Substitutions in a minibinder against an archaeal metallopeptidase

The target was a metallopeptidase from Archaea, possibly a single domain of it.

Target sequence: MSKYRERLRVADDFKDVFAIVKDAVEDRFGMRRAGLNLLLQDMPSFIGAYHVLGSNSIVINRYLLNAVKSIARSKEEYNSYIFVVLTHEYLHSLGVVDEYKVRTMTYGLCRDLLGDEHTATIMAKGDPMSYFPELRMLTRLAFGREYEVVKEFDTSNLSYIA

Starting binder sequence: NVLPLISFFFWDFIDDEDLSREEKKDILEEFLEWLEKMYEANKKAMEEKGDDADEEDRIMQEALEESIKAVKKMLKELD

Folding the sequences together gives this model.
């Protein structure tokens, strides 16, 4: 079992999963950055997450995240969803603008570091909505701008704030 | 093929052969409504901050403007 598979299996929060994402992206692509915040926001069900280019935030759809948590059959399956989402948006935050390129890089990373048959690789090959078809049945609702900040998301960077 | 400023990794509806034209239009209209609400909320927040509005606020506002333009163009092309 690769070190990444075991780390992903035992991860308990967003900080743990994001540490794996940063290490994996650096390992595979030689890229890394600091200074990202994670925000949770309820959004329409067809939006999984977003990153505004040039900003310092990754925003995950809390409505979908809660639905995935209730549907996932294991902690590792839930962590795999978060891993794929965070890898995708993290690559955007590193300047990879093209959506197809980010999807290809995410899939290749998952395949190379987690293996062809790992849940994250299957999600990244297709998409998480296809992996969790129950998500298509969620009600589409209008949501506001309210955010929840995830504490200690990128703590390695916080130690250098002047 | 890239939305100018806001990325969506779960919704590949530009190439989605499983969605009808009407379904794409409904999603884009709902997306536009959400973007416009975000734009107005961010604009109001910046006005309340006045001189304290920062570069992140401006980046967000510009991203919302460009995304709204892009979605309106996509909607026009479906008509």
């Amino acid at each position: 079992m690769s070190k990444y598979r075991e780390r992903l299996r035992v991860a308990d929060d967003f900080k743990d999963v994001f540490a794996i994402v940063k290490d994996a992206v650096e390992d595979r692509f030689g890229m890394r950055r600091a200074g990202l915040n994670l925000l949770l926001q309820d959004m329409p069900s067809f939006i999984g997450a977003y990153h505004v280019l040039g900003s310092n935030s990754i925003v995950i759809n809390r409505y979908l995240l809660n639905a995935v948590k209730s549907i996932a059959r294991s902690k590792e399956e839930y962590n795999s969803y978060i891993f794929v989402v965070l890898t995708h948006e993290y690559l955007h935050s590193l300047g990879v603008v093209d959506e197809y390129k980010v999807r290809t890089m995410t899939y290749g990373l998952c395949r190379d570091l987690l293996g062809d048959e790992h849940t994250a690789t299957i999600m990244a090959k297709g998409d998480p909505m296809s992996y969790f078809p129950e998500l298509r049945m969620l009600t589409r609702l209008a949501f506001g701008r309210e955010y929840e900040v995830v504490k200690e998301f990128d703590t390695s960077n916080l130690s250098y704030i002047a | 093929n890239v939305l100018p400023l806001i990325s969506f990794f779960f919704w590949d509806f530009i190439d989605d052969e499983d969605l009808s034209r009407e379904e794409k239009k409904d999603i884009l209209e709902e997306f536009l409504e959400w973007l416009e609400k975000m734009y107005e909320a961010n604009k109001k927040a910046m006005e309340e901050k006045g001189d304290d509005a920062d570069e992140e606020d401006r980046i967000m506002q510009e991203a919302l403007e460009e995304s709204i333009k892009a979605v309106k163009k996509m909607l026009k092309e479906l008509d």

Every structure and binding outcome described here was predicted by computation, not measured.

The first variant, N42F, was predicted to be neutral. Asn42, in the binder's first helix, had hydrogen-bonded to target Arg145, whereas phenylalanine found no lasting partner. That bond apparently contributed little, and the starting design remained the incumbent.

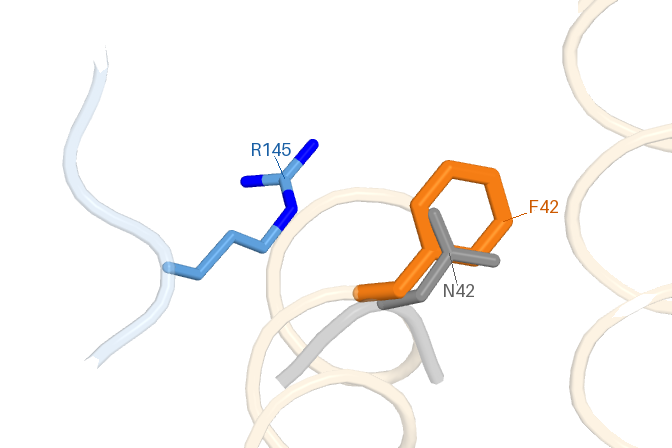
Substitution N42F beside target Arg145, with the old side chain gray, the new one orange and target residues blue. Each close-up shows one of several predicted models, with close polar atoms joined by dashes; the description keeps to bonds found in a majority of the models.

P4D with A45Q was also expected to leave affinity unchanged, and was not kept. Binder loop position 4 traded a glancing contact with target Leu53 for equally faint ones with His92, Val97 and Glu99, while helical position 45 lost its slight touch on target Arg145. A hydrogen bond appeared between binder Ser7 and target Glu89, without net benefit.

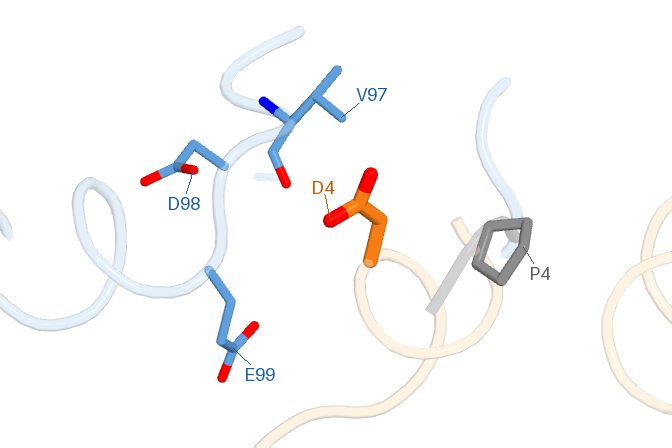
Substitution P4D with target Val97, Asp98 and Glu99, the old binder superimposed on the new pose.

F8W scored level with the incumbent and was set aside. Phe8, on the binder's strand, had only grazed the target, whereas the larger indole lay against target Val84, His88, Arg103 and Pro128. The site evidently had room for bulk without rewarding it.

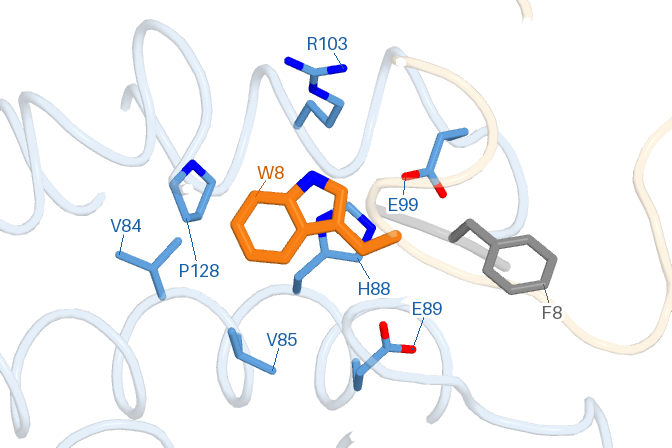
Substitution F8W among target Val84, His88, Arg103 and Pro128.

I59T made no appreciable difference to predicted binding and was dropped. Ile59, in the binder's second helix, had rested on target Gly54; the smaller, polar threonine only skimmed residues 52 to 55, suggesting that this packing was dispensable.

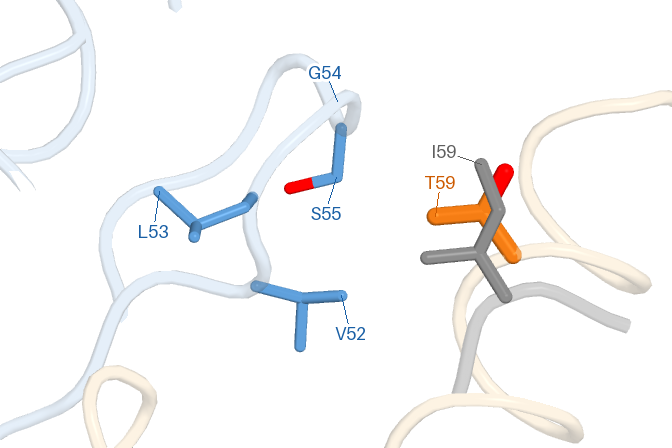
Substitution I59T near target Val52, Leu53, Gly54 and Ser55.

S7V was predicted to be beneficial and became the incumbent. Ser7, on the binder's strand, had made marginal contacts with target Ala49, Tyr50, Glu89 and Glu99, whereas valine settled against target Ile47. Binder Phe8 also reached target Arg103, and binder Phe10 reached Leu64 and Met129, although Ile59 left target Gly54. A nonpolar side chain that favors strand conformation probably seated this segment better.

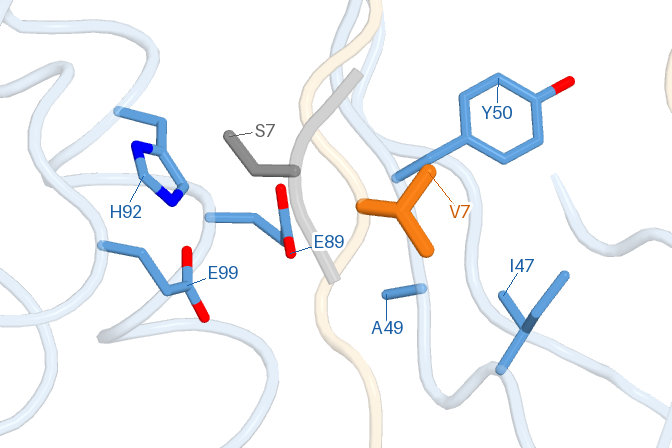
Substitution S7V with target Ile47, Ala49, Tyr50 and Glu89.

M38Q with M60A was expected to reduce affinity sharply and was rejected. Both methionines, one on each binder helix, had touched target Tyr50, with Met38 also meeting target Arg145 and Met60 meeting Val52. Their replacements made only faint contacts elsewhere, the binder shifted, and its Pro4 lost a backbone bond to target Leu53. Removing nonpolar cover from Tyr50 was a plausible cause, though neither substitution was tested alone.

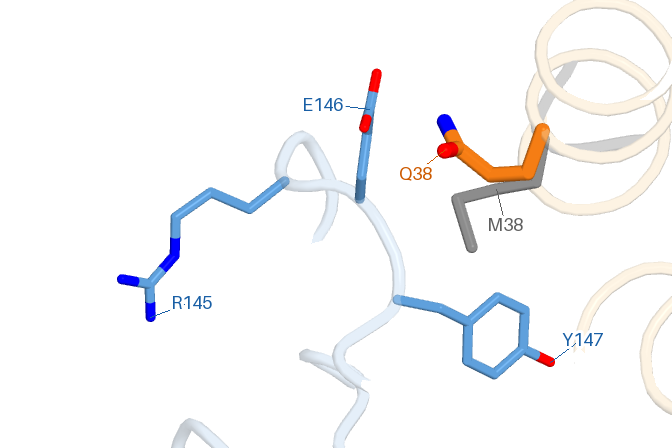
Substitution M38Q with target Arg145, Glu146 and Tyr147, the old binder superimposed on the new pose.

The pair N42D and E56Y scored below the incumbent and was discarded. Asp42 lost the hydrogen bond to target Arg145. In the second binder helix, Tyr56 lay against target Ser55 and Ser57 but gave up the glutamate's bond to the backbone of target Asn56. Since N42F had shed the Arg145 bond harmlessly, position 56 was the likelier, though unproven, cause.

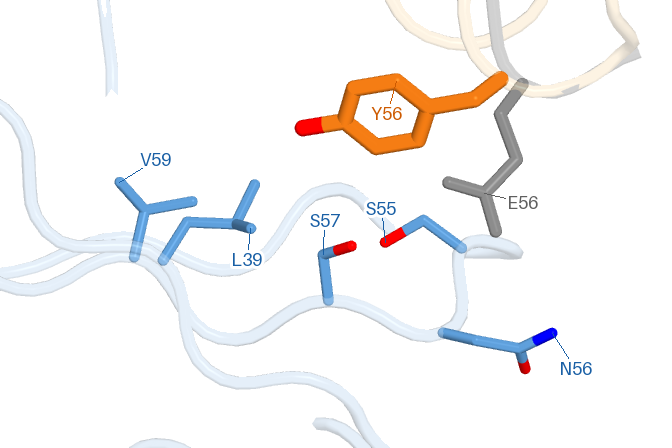
Substitution E56Y beside target Ser55, Asn56 and Ser57.

I27M with A45F was predicted to be deleterious and was not retained. In the first binder helix, Met27 kept the isoleucine's contact with target Phe46, and Phe45 brushed target Arg145 as alanine had. The binder's strand lost backbone bonds to target Gly48 and Arg103, but the contacts at the substituted sites did not explain why.

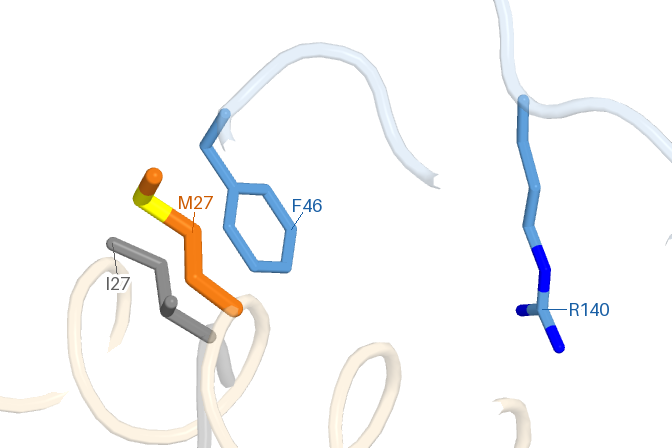
Substitution I27M beside target Phe46 and Arg140.

F8L was predicted to be neutral, leaving the incumbent in place. Leucine preserved the strand's backbone bonds to target Gly48 and Ala49 and its contacts with Val85 and His88, while relinquishing side-chain packing against Ala49 and Arg103. Together with F8W, this suggested that nonpolar side chains of varied size sufficed here.

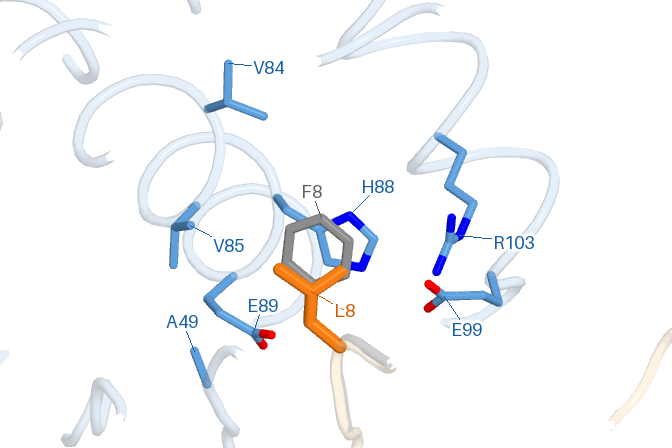
Substitution F8L among target Ala49, Val85, His88 and Arg103.

V7F with M38W was expected neither to help nor to hurt, and was not adopted. Binder Phe7 retained target Ile47 and added Tyr50, while Trp38 kept Tyr50 but left Arg145. Binder Trp34 lost its own contact with Tyr50, so the larger rings may merely have redistributed the cover over that tyrosine.

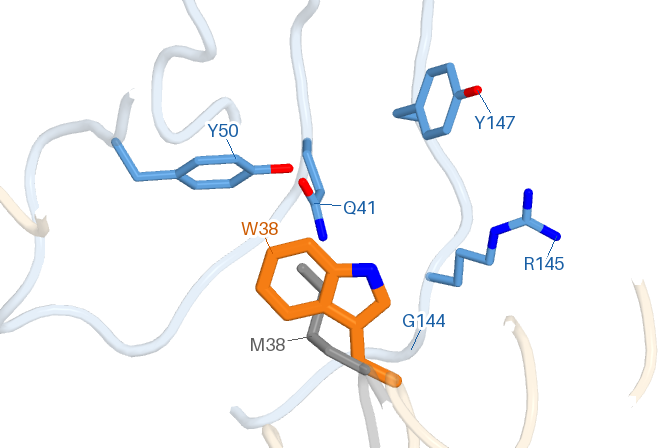
Substitution M38W near target Tyr50, Arg145 and Tyr147.

I6M was expected to enhance affinity and was carried forward. Both side chains at this binder strand position contacted target His92 and Val97, and the backbone stayed paired with target His51. Methionine left target Leu53, while binder Glu56 drew closer to target Asn56. A flexible, unbranched chain may have fitted better, although the contacts offered no clear explanation.

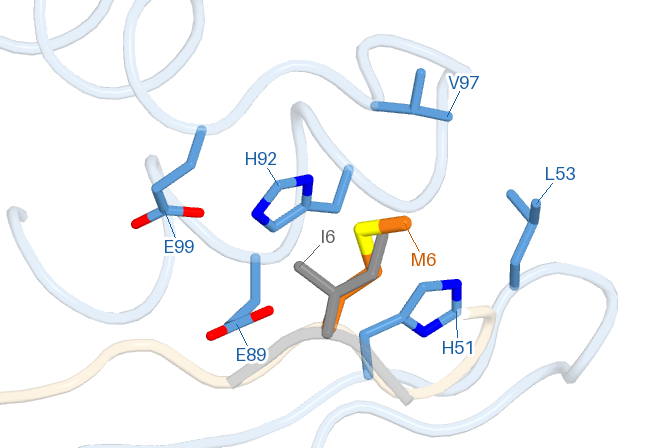
Substitution I6M among target His51, Leu53, His92 and Val97.

I27W scored on a par with the new incumbent and was passed over. Binder Trp27 kept the contact with target Phe46 and extended to Arg140, so this surface seemed to accept a large ring without needing one.

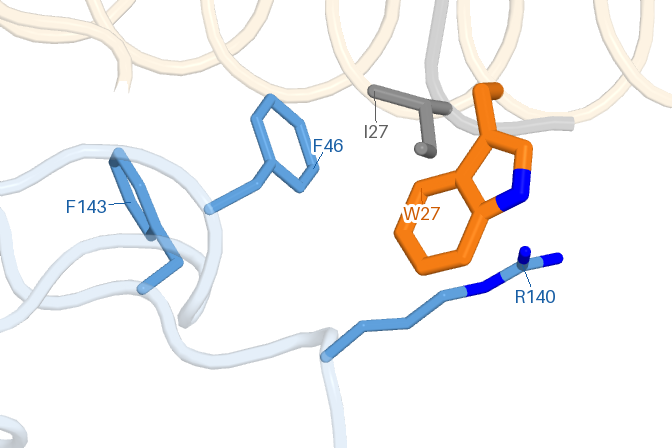
Substitution I27W with target Phe46, Arg140 and Phe143.

A63L was predicted to bind far worse and was rejected. Alanine and leucine alike made only slight contact with target Val52, but binder Glu56, on the same helix, lost its hydrogen bonds and packing with target Asn56. The extra bulk may have displaced the helix.

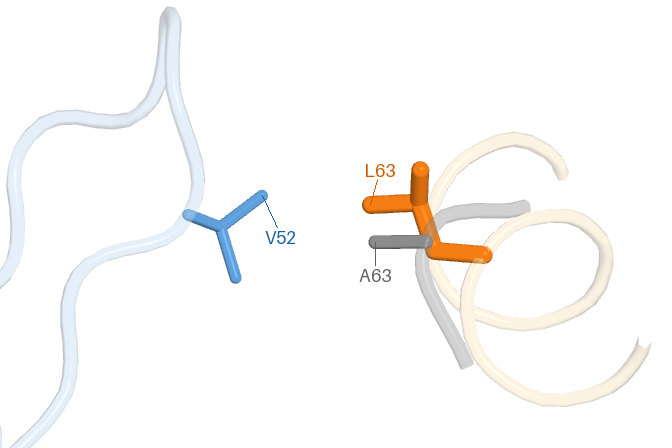
Substitution A63L beside target Val52.

E30D left predicted affinity essentially unchanged and was not kept. Glu30, in the first binder helix, had lain against target Pro44 and Phe46. Aspartate contacted Phe46 and Leu141 and formed a salt bridge with target Arg140, whose benefit was perhaps offset by the cost of desolvating the charges.

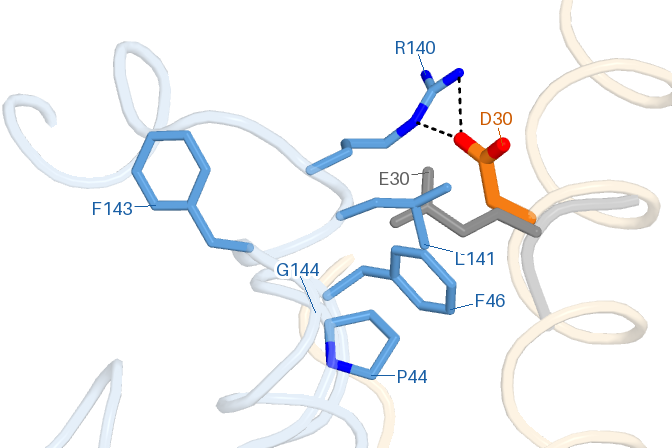
Substitution E30D with target Pro44, Phe46, Arg140 and Leu141.

L5V with F10H was expected to hurt binding and was discarded. Binder Val5 touched target Tyr50 as leucine had. Phe10, in the loop after the strand, had occupied a pocket formed by target Gly48, Leu64, Tyr81, Val85, Pro128 and Met129. Histidine gained hydrogen bonds to Tyr81 and the Met129 backbone but lost packing with Val85 and Met129. A polar ring probably suited this greasy pocket poorly, though L5V may have contributed.

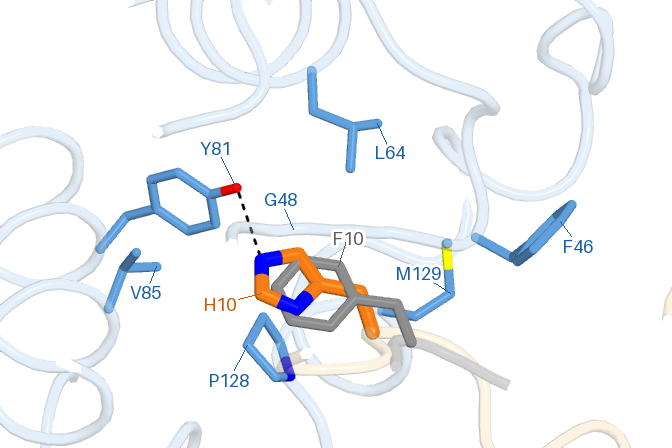
Substitution F10H among target Leu64, Tyr81, Val85, Pro128 and Met129.

M6T was predicted to be deleterious, so methionine stayed. Binder Thr6 added hydrogen bonds to target Glu89 and the His51 backbone and touched Leu53, but no longer reached Val97, which both isoleucine and methionine had contacted. Farther along, the binder lost backbone bonds to target Arg103 and Phe46. Nonpolar reach appeared to matter more than added polar bonds.

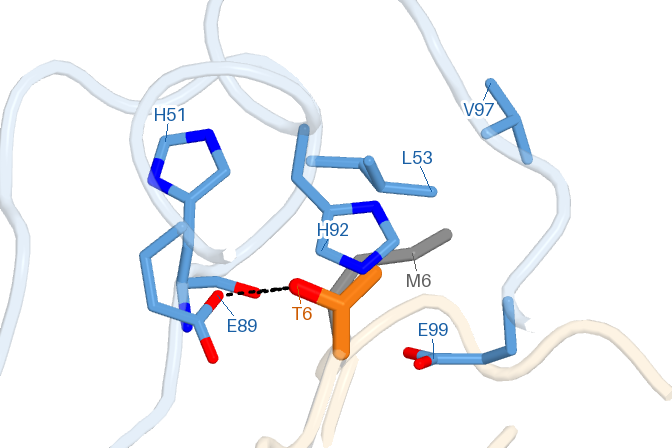
Substitution M6T among target His51, Glu89, His92 and Val97.

F10M with E30L was predicted to bind better and replaced the incumbent. Binder Met10 kept most of the pocket contacts, leaving target Val85 but adding packing against Phe46 and a backbone bond to Met129. Leu30 left target Pro44 and spread across Phe46, Arg140, Leu141 and Ala142. Binder Phe8 also gained a backbone bond to target Glu89. Both new side chains plausibly suited their largely nonpolar surroundings, but their contributions could not be separated.

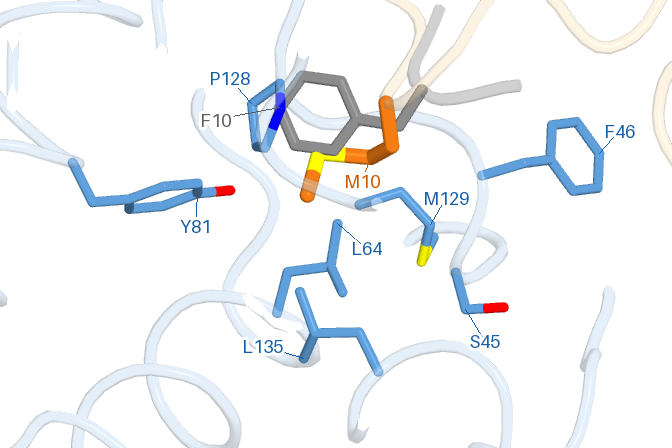
Substitution F10M among target Phe46, Leu64, Tyr81, Pro128 and Met129.

This last variant, carrying I6M, S7V, F10M and E30L, was the best overall. It scored far above the starting design, with a confidently predicted interface.

Final binder sequence: NVLPLMVFFMWDFIDDEDLSREEKKDILELFLEWLEKMYEANKKAMEEKGDDADEEDRIMQEALEESIKAVKKMLKELD

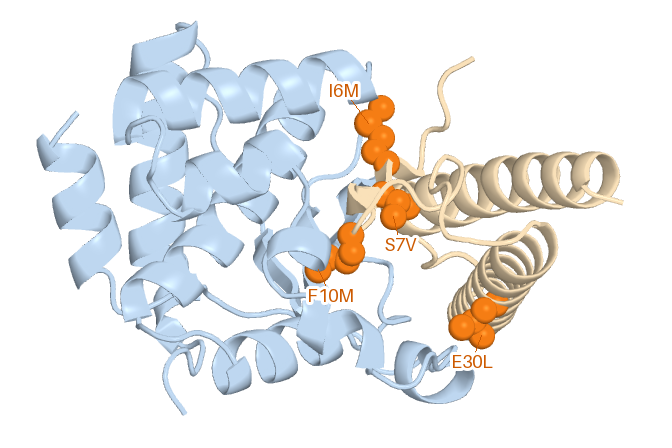
The final complex, with the target pale blue, the binder pale orange and side chains that differ from the start as orange spheres.

The predictions favored a binder strand paired through its backbone with target Gly48, Ala49 and His51 and furnished with nonpolar side chains: methionine at 6 toward target His92 and Val97, valine at 7 against Ile47, and leucine or an aromatic at 8 by Val85 and His88. The best design followed this with methionine at 10, in the pocket of target Leu64, Tyr81 and Met129. From the helices, nonpolar residues at 27, 30, 31 and 34 covered the target's Met43 to Ile47 loop, and those at 38 and 60 covered Tyr50. Retaining Glu56 for hydrogen bonds to target Asn56, and a small residue at 63, was also favored.

The models argued against bulk at 63 and threonine at 6 and, less certainly because the substitutions came in pairs, against histidine at 10, tyrosine at 56 and polar or shortened side chains at 38 and 60. Enlarging residue 8 or 27, or adding a salt bridge to target Arg140, brought no predicted gain.